# Designing a minibinder against an ArsR/SmtB family transcription factor

The target is an ArsR/SmtB family transcription factor from Anaerolinea, possibly a single domain of it.

Target sequence: MELNLSSTRDIADLARFLQMIGNPLRLEILFCLLEQPCCVCELSSKLNHRQPCISQHLMRLRQAGLVNAKREGWKKYYFIPSPGVKKYLLCLQENWQGGLFNFLEHEKNA

Starting binder: SAWARRIKRKLENYIDNNDDDDDDDDDDDDDDDANGGTTTAVRAARRARRRAITMYSIYVLVDMLEKAQ

Predicted starting complex, target first:
């Protein structure tokens, strides 16, 4: 999916995208996939969540078109197909370390 | 800019009108507090966290799109 604001339907698509990444675990999954393609077992280990939970979130991401999968032997690897989505996630990740996200994390502890 | 504020408002409105309750159930780490379930307070905290991340994400998206135009 490409990030575009030329129409009202684009706003609804952007809003659904933002709701998808608003889930903390799904956002962490996307950051891992931004670094390299991963299978469910690798994501489960990196993020310390059980494989059925990771797999369910990957299914939602795939249905939304944000990730895709390819088989390599008996393993399925997930990746982010859209360069525009990757670019946005890089910006988001960069600002994660810039203090604004730390302010948002403070809100969750209150 | 006025354009950025308008787009941000539209995104916030769509998100508020399409709240998704199915997203409250992340995999808990099975830390089994004495009650073991999800309470109203826990759900409210998770919803607030999702909203905070979403608002931050809107800010970053609008800034990126404004620079691209």
């Amino acid at each position: 999916m490409e990030l575009n604001l030329s129409s009202t339907r684009d706003i609804a698509d952007l809003a659904r995208f933002l709701q998808m990444i608003g889930n903390p675990l799904r956002l962490e999954i996307l950051f891992c996939l931004l670094e390299q393609p991963c299978c469910v077992c690798e994501l489960s280990s990196k993020l310390n969540h059980r494989q059925p939970c990771i797999s369910q979130h990957l299914m939602r991401l795939r249905q939304a078109g944000l990730v895709n999968a390819k088989r390599e032997g008996w393993k399925k690897y997930y990746f982010i197909p859209s360069p525009g989505v990757k670019k946005y996630l890089l910006c988001l990740q960069e600002n994660w370390q810039g203090g604004l996200f730390n302010f948002l994390e403070h809100e969750k502890n209150a | 800019s006025a354009w950025a504020r308008r787009i941000k408002r539209k995104l916030e409105n769509y998100i508020d009108n399409n709240d998704d309750d199915d997203d409250d159930d992340d995999d808990d780490d099975d830390d089994d507090d004495a009650n073991g379930g999800t309470t109203t307070a826990v759900r409210a905290a998770r919803r607030a966290r999702r909203r905070a991340i979403t608002m931050y994400s809107i800010y970053v998206l609008v800034d990126m799109l404004e620079k691209a135009q």

Nothing here was measured: every structure and outcome comes from a predictive model.

Trial 1. R50N/S57L is predicted to be advantageous and becomes the running best. On the binder's second helix, L57 keeps serine's backbone hydrogen bond to target Y88 and adds packing against target I21 and L92. Binder position 50 touches target G22 with either side chain. Filling a hydrophobic site with leucine is the likelier source of the gain, though neither mutation is tested alone.

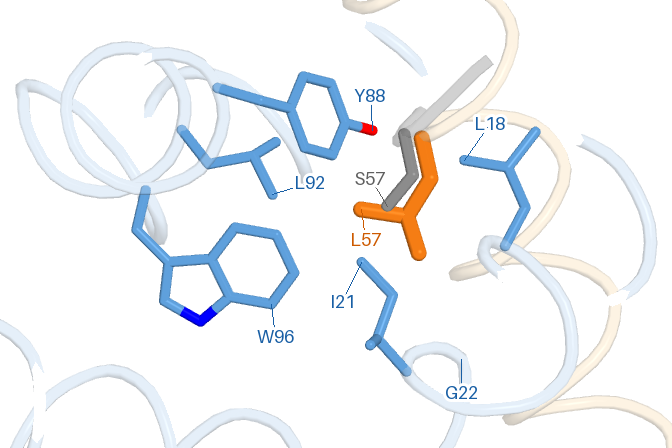
S57L among target L18, I21, Y88 and L92, with the old side chain gray, the new one orange and target residues blue. Dashes in these pictures mark polar contacts in a single prediction; the text counts only contacts that most of the models share.

Trial 2. I15L/D23E/R49Q scores below the running best and is dropped. In the binder's loop, D23 forms salt bridges with target R26 and R60, whereas the longer E23 keeps only R60. Binder position 15 shifts from target A15 to Q19, and Q49 still meets target P24. The lost charge pair may contribute, but any of the mutations could be responsible.

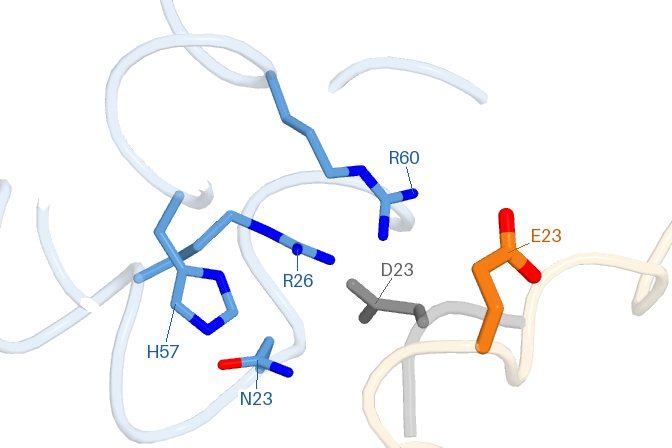
D23E near target R26 and R60.

Trial 3. With I15V/L61F, the modelled interface improves, and both mutations are carried forward. On the second helix, F61 retains target L14 and Y88 and trades L18 for L3, while binder L57 picks up L18. On the first helix, V15 packs against target Q19 instead of A15. The aromatic ring plausibly suits its hydrophobic surroundings, although the credit belongs to the pair.

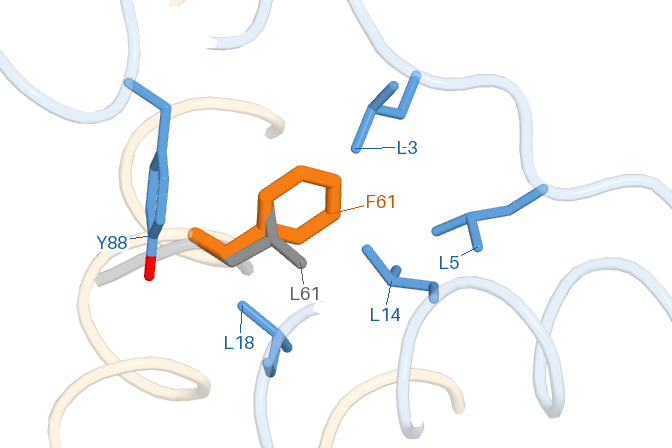
L61F beside target L3, L14, L18 and Y88.

Trial 4. D33E/A52R is predicted to be tolerated, leaving the running best unchanged. Binder A52 only grazes target F103 and L104, while R52 reaches target E107 to form a salt bridge. Loop position 33 has no lasting contact either way. Binder M55 and Y56 lose some packing, which may offset the new charge pair.

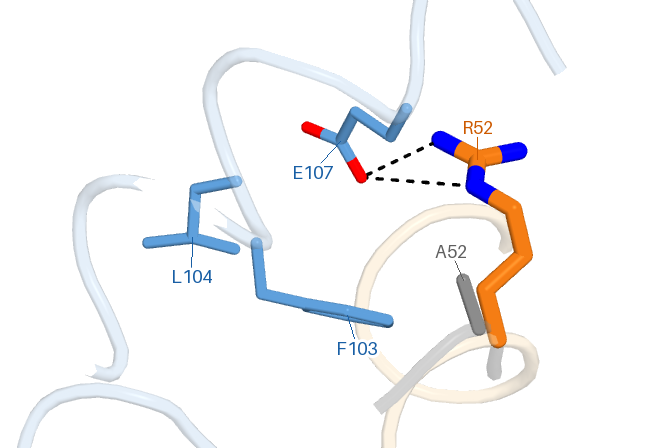
A52R near target F103, L104 and E107.

Trial 5. Y56F/Y59R scores level with the running best and is not kept. On the second helix, F56 retains target L92, W96 and F103, exchanging G99 and L100 for N95. R59 gives up tyrosine's contact with target F103. Neither the hydroxyl at binder position 56 nor the ring at 59 appears essential.

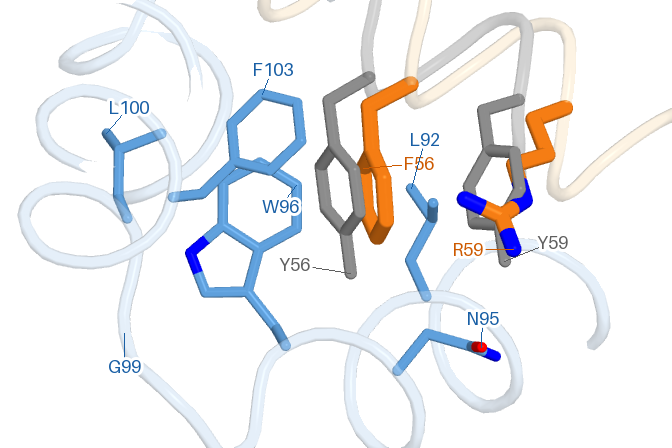
Y56F/Y59R near target L92, N95, W96 and F103.

Trial 6. D22E/Y59S/M64P is predicted to be severely damaging and is discarded. Binder M64 packs against target K87, Y88 and C91, and P64 loses them all. S59 leaves target F103, while loop residue E22 preserves the salt bridge to target R60. Proline lacks a backbone NH and tends to disrupt helices, making it the leading suspect.

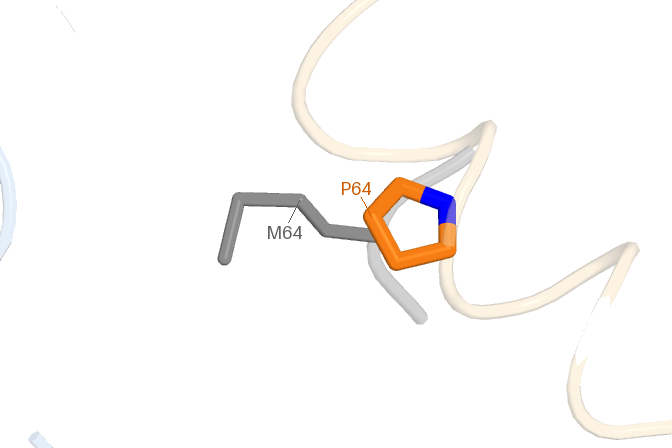
M64P, with the old binder laid onto the new pose and no target residue near enough to draw.

Trial 7. L11Y/A52L/Y56M scores far below the running best and is dropped. The model can no longer place the binder with confidence, so the new contacts cannot be read. Previously, binder L11 sat against target L14 and A15, and binder Y56 against the patch around target W96. Crowding the first site or removing the ring from the second could explain the result.

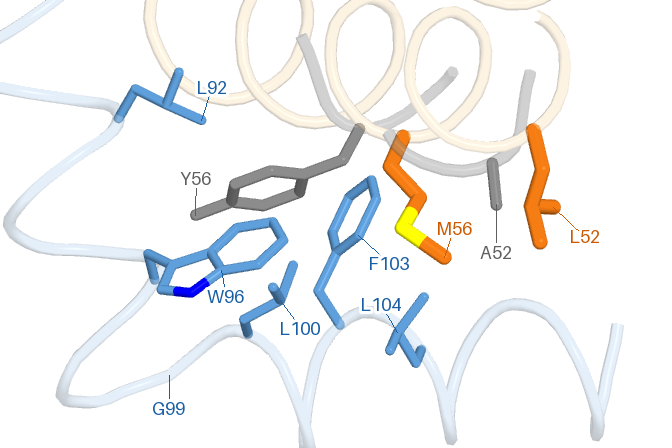
Y56M/A52L near target W96, L100, F103 and L104.

Trial 8. Y14Q/F61Y makes no appreciable difference to the modelled interface and is not adopted. On the first helix, Q14 keeps target A12 and A15 but loses tyrosine's packing and hydrogen bond with R16. Y61 holds target L14 and Y88 while releasing L3. The contacts with R16 and L3 seem dispensable in this combination.

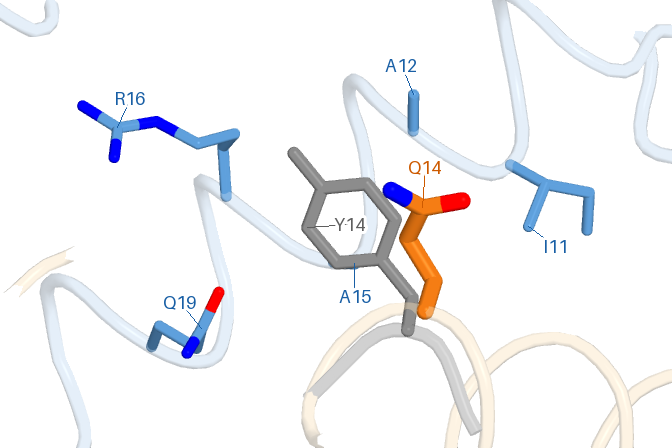
Y14Q beside target A12, A15 and R16.

Trial 9. K10Q/L57W is expected to be a weaker binder, so the running best stands. W57 adds target L27 and W96, and its hydrogen bond is to the backbone of I21 rather than to Y88. On the first helix, Q10 loosens its contact with target I11, and binder Y14 loses target R16. The bulky indole may displace the binder even as it touches more of the target.

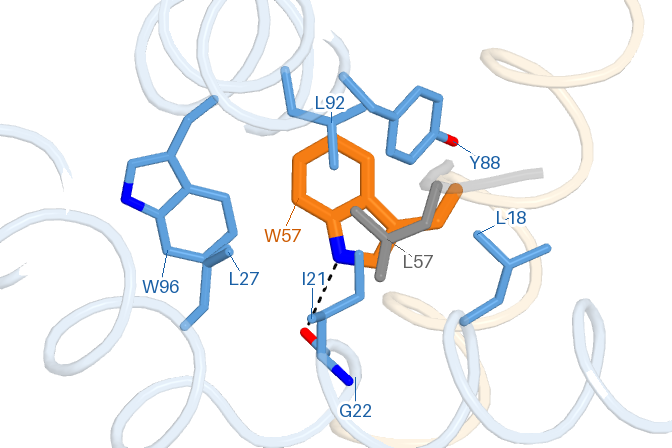
L57W among target I21, L27, Y88, L92 and W96.

Trial 10. Y56F/Y59S is predicted to be tolerated but brings no gain and is set aside. F56 packs against target L92, N95 and F103, while S59 makes no stable contact. The outcome matches trial 5, so binder position 59 looks permissive. Y59S alone is therefore unlikely to explain trial 6.

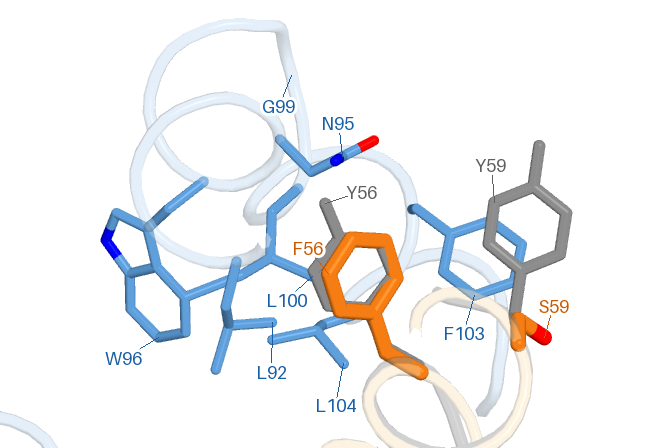
Y56F/Y59S near target L92, N95 and F103.

Trial 11. D20N/A52V scores about the same as the running best and is not kept. V52 packs against target L104, which alanine only brushed. In the binder's loop, N20 lightly touches target Q19, M20 and R26, where aspartate had no lasting partner. These additions are apparently too marginal to matter.

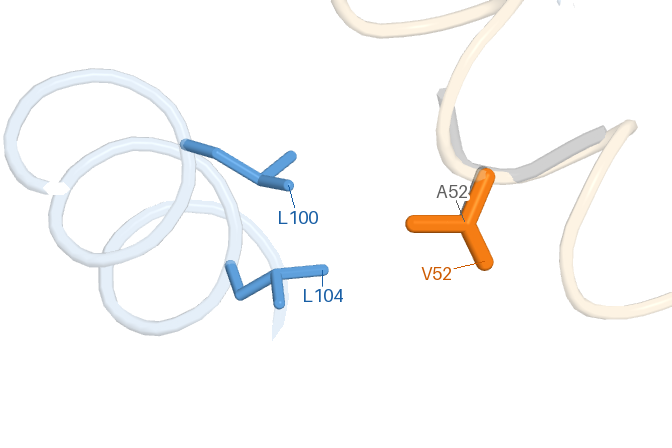
A52V beside target L100 and L104.

Trial 12. With L11M/L57R, the modelled interface deteriorates sharply, and the pair is discarded. No reliable binding arrangement emerges. Binder L57 had been lodged among target L18, I21 and L92, where burying a charge should be costly. However, binder L11 also changes here, as in trial 7, so its replacement may share the blame.

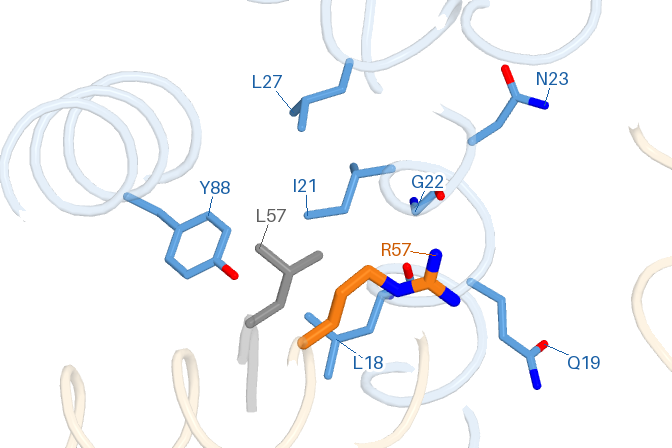
L57R near target L18, I21, L27 and Y88.

Trial 13. R49K/A68K is predicted to impair binding and is dropped. On the second helix, K49 packs against target P24 as arginine did, and position 68 stays clear of the target. Binder M64 loses target K87, but the contacts offer little explanation. As in trial 2, replacing binder R49 accompanies a decline without being isolated as its cause.

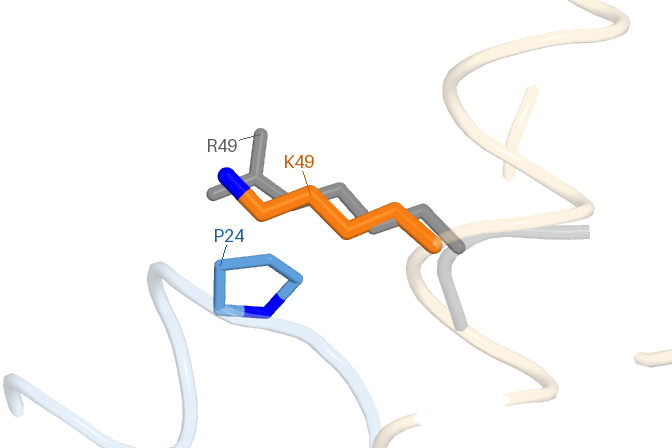
R49K beside target P24.

Trial 14. D25A/D26A leaves predicted binding essentially unchanged and is not carried forward. Binder position 25 skims target Q56 before and after. Position 26 trades a glancing contact with target N23 for a backbone hydrogen bond to target H57. These loop carboxylates appear to contribute little.

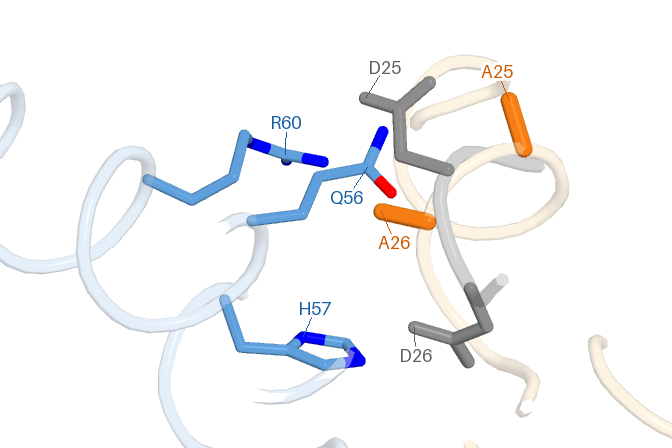
D25A/D26A near target Q56, H57 and R60, with the old binder laid onto the new pose.

Trial 15. D27N/L57I is predicted to be damaging and is set aside. I57 keeps leucine's partners, target L18, I21, Y88 and L92, while loop residue N27 loosens its hold on target C53. Elsewhere, binder K10 loses target I11. Isoleucine's branching near the backbone may fit less well, but the contacts do not settle which mutation is at fault.

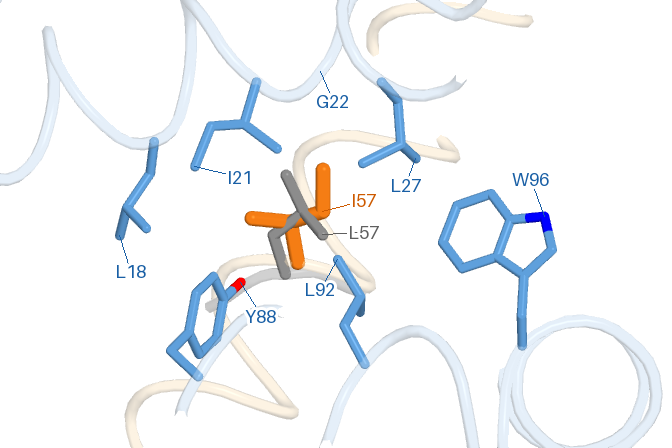
L57I among target L18, I21, Y88 and L92.

Trial 16. D22S/A52R scores on a par with the running best and is not adopted. Loop residue S22 gives up the salt bridge to target R60. This time R52 packs against target L104 without pairing with E107. Unless the mutations offset each other, binder D22 is not essential, which points further toward proline in trial 6.

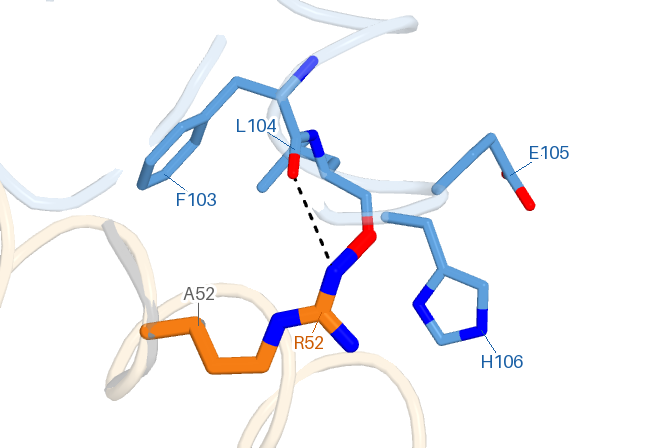
A52R near target F103 and L104.

Trial 17. Y56R/F61V is expected to be a weaker binder and is discarded. R56 merely grazes target F103, abandoning tyrosine's packing on L92, W96, G99 and L100. The smaller V61 contacts target L14 and L18 but loses L3 and Y88, and binder L57 loses its hydrogen bond to Y88. Since aromatic swaps were tolerated at both positions, large hydrophobic side chains probably matter at one or both.

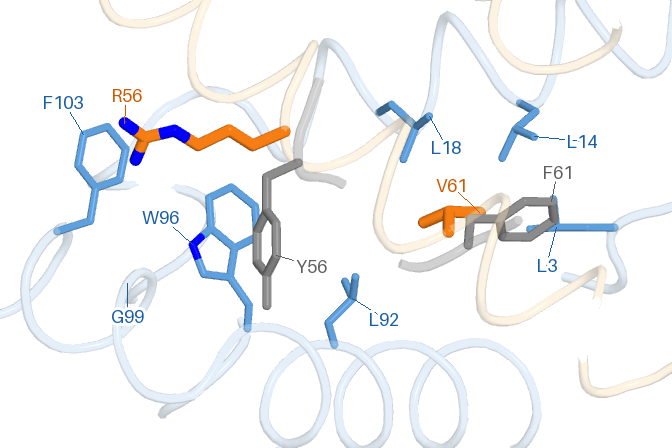
Y56R/F61V near target L14, L18, L92, W96 and F103.

Trial 18. D25A/D26A/N35G is predicted to be neutral and is not kept. Binder A25 and A26 only skim the target around Q56 and H57, and position 35 makes no stable contact as either residue. The outcome matches trial 14, so adding glycine at this loop position has no evident effect.

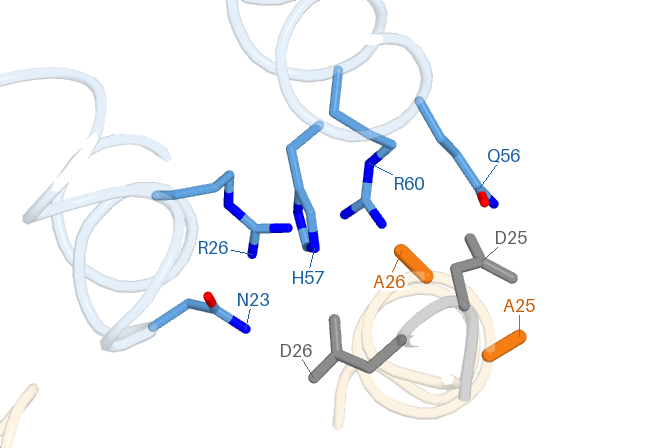
D25A/D26A near target N23, Q56 and H57.

Trial 19. D19P/D20M/D30E is predicted to improve binding and is carried forward. None of these loop aspartates had a lasting contact. Now binder M20 packs against target Q19 and M20, P19 brushes target Q19, and E30 remains free. Methionine plausibly supplies nonpolar packing that asparagine did not in trial 11, and proline may stiffen the loop, but their effects are not separated.

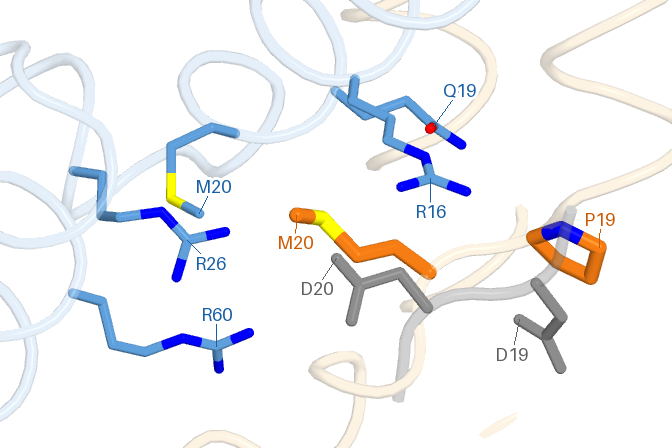
D19P/D20M near target R16, Q19 and M20.

The best design overall combines the mutations of trials 1, 3 and 19. It scores far above the starting binder, and its interface is predicted with confidence.

Final binder: SAWARRIKRKLENYVDNNPMDDDDDDDDDEDDDANGGTTTAVRAARRARNRAITMYLIYVFVDMLEKAQ

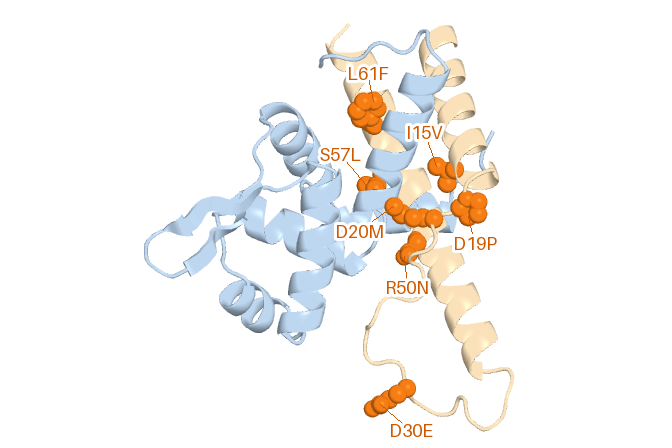
The final complex, with the target pale blue, the binder pale orange and side chains that differ from the start as orange spheres.

The predictions favor a binder that covers this target's hydrophobic helical surface with well-fitted side chains. On the binder's second helix, that means leucine at 57 against target L18, I21 and L92, an aromatic ring at 56 against target W96 and F103, another at 61 against target L14 and Y88, and methionine at 64 against target K87, Y88 and C91. On the first helix, they favor keeping L11 against target L14 and A15.

Around this core, the preferred design has binder V15 and M20 against target Q19, binder R49 against target P24, and an acidic loop near target R26 and R60. Binder positions 25, 26, 33, 35 and 59 look permissive, and 52 accepts valine or arginine.

The predictions argue against proline at binder position 64, charge at 56 or 57, tryptophan or isoleucine at 57, valine at 61, and replacing L11 or R49. Each warning rests on combined mutations, so the blame assigned to any single position is an inference.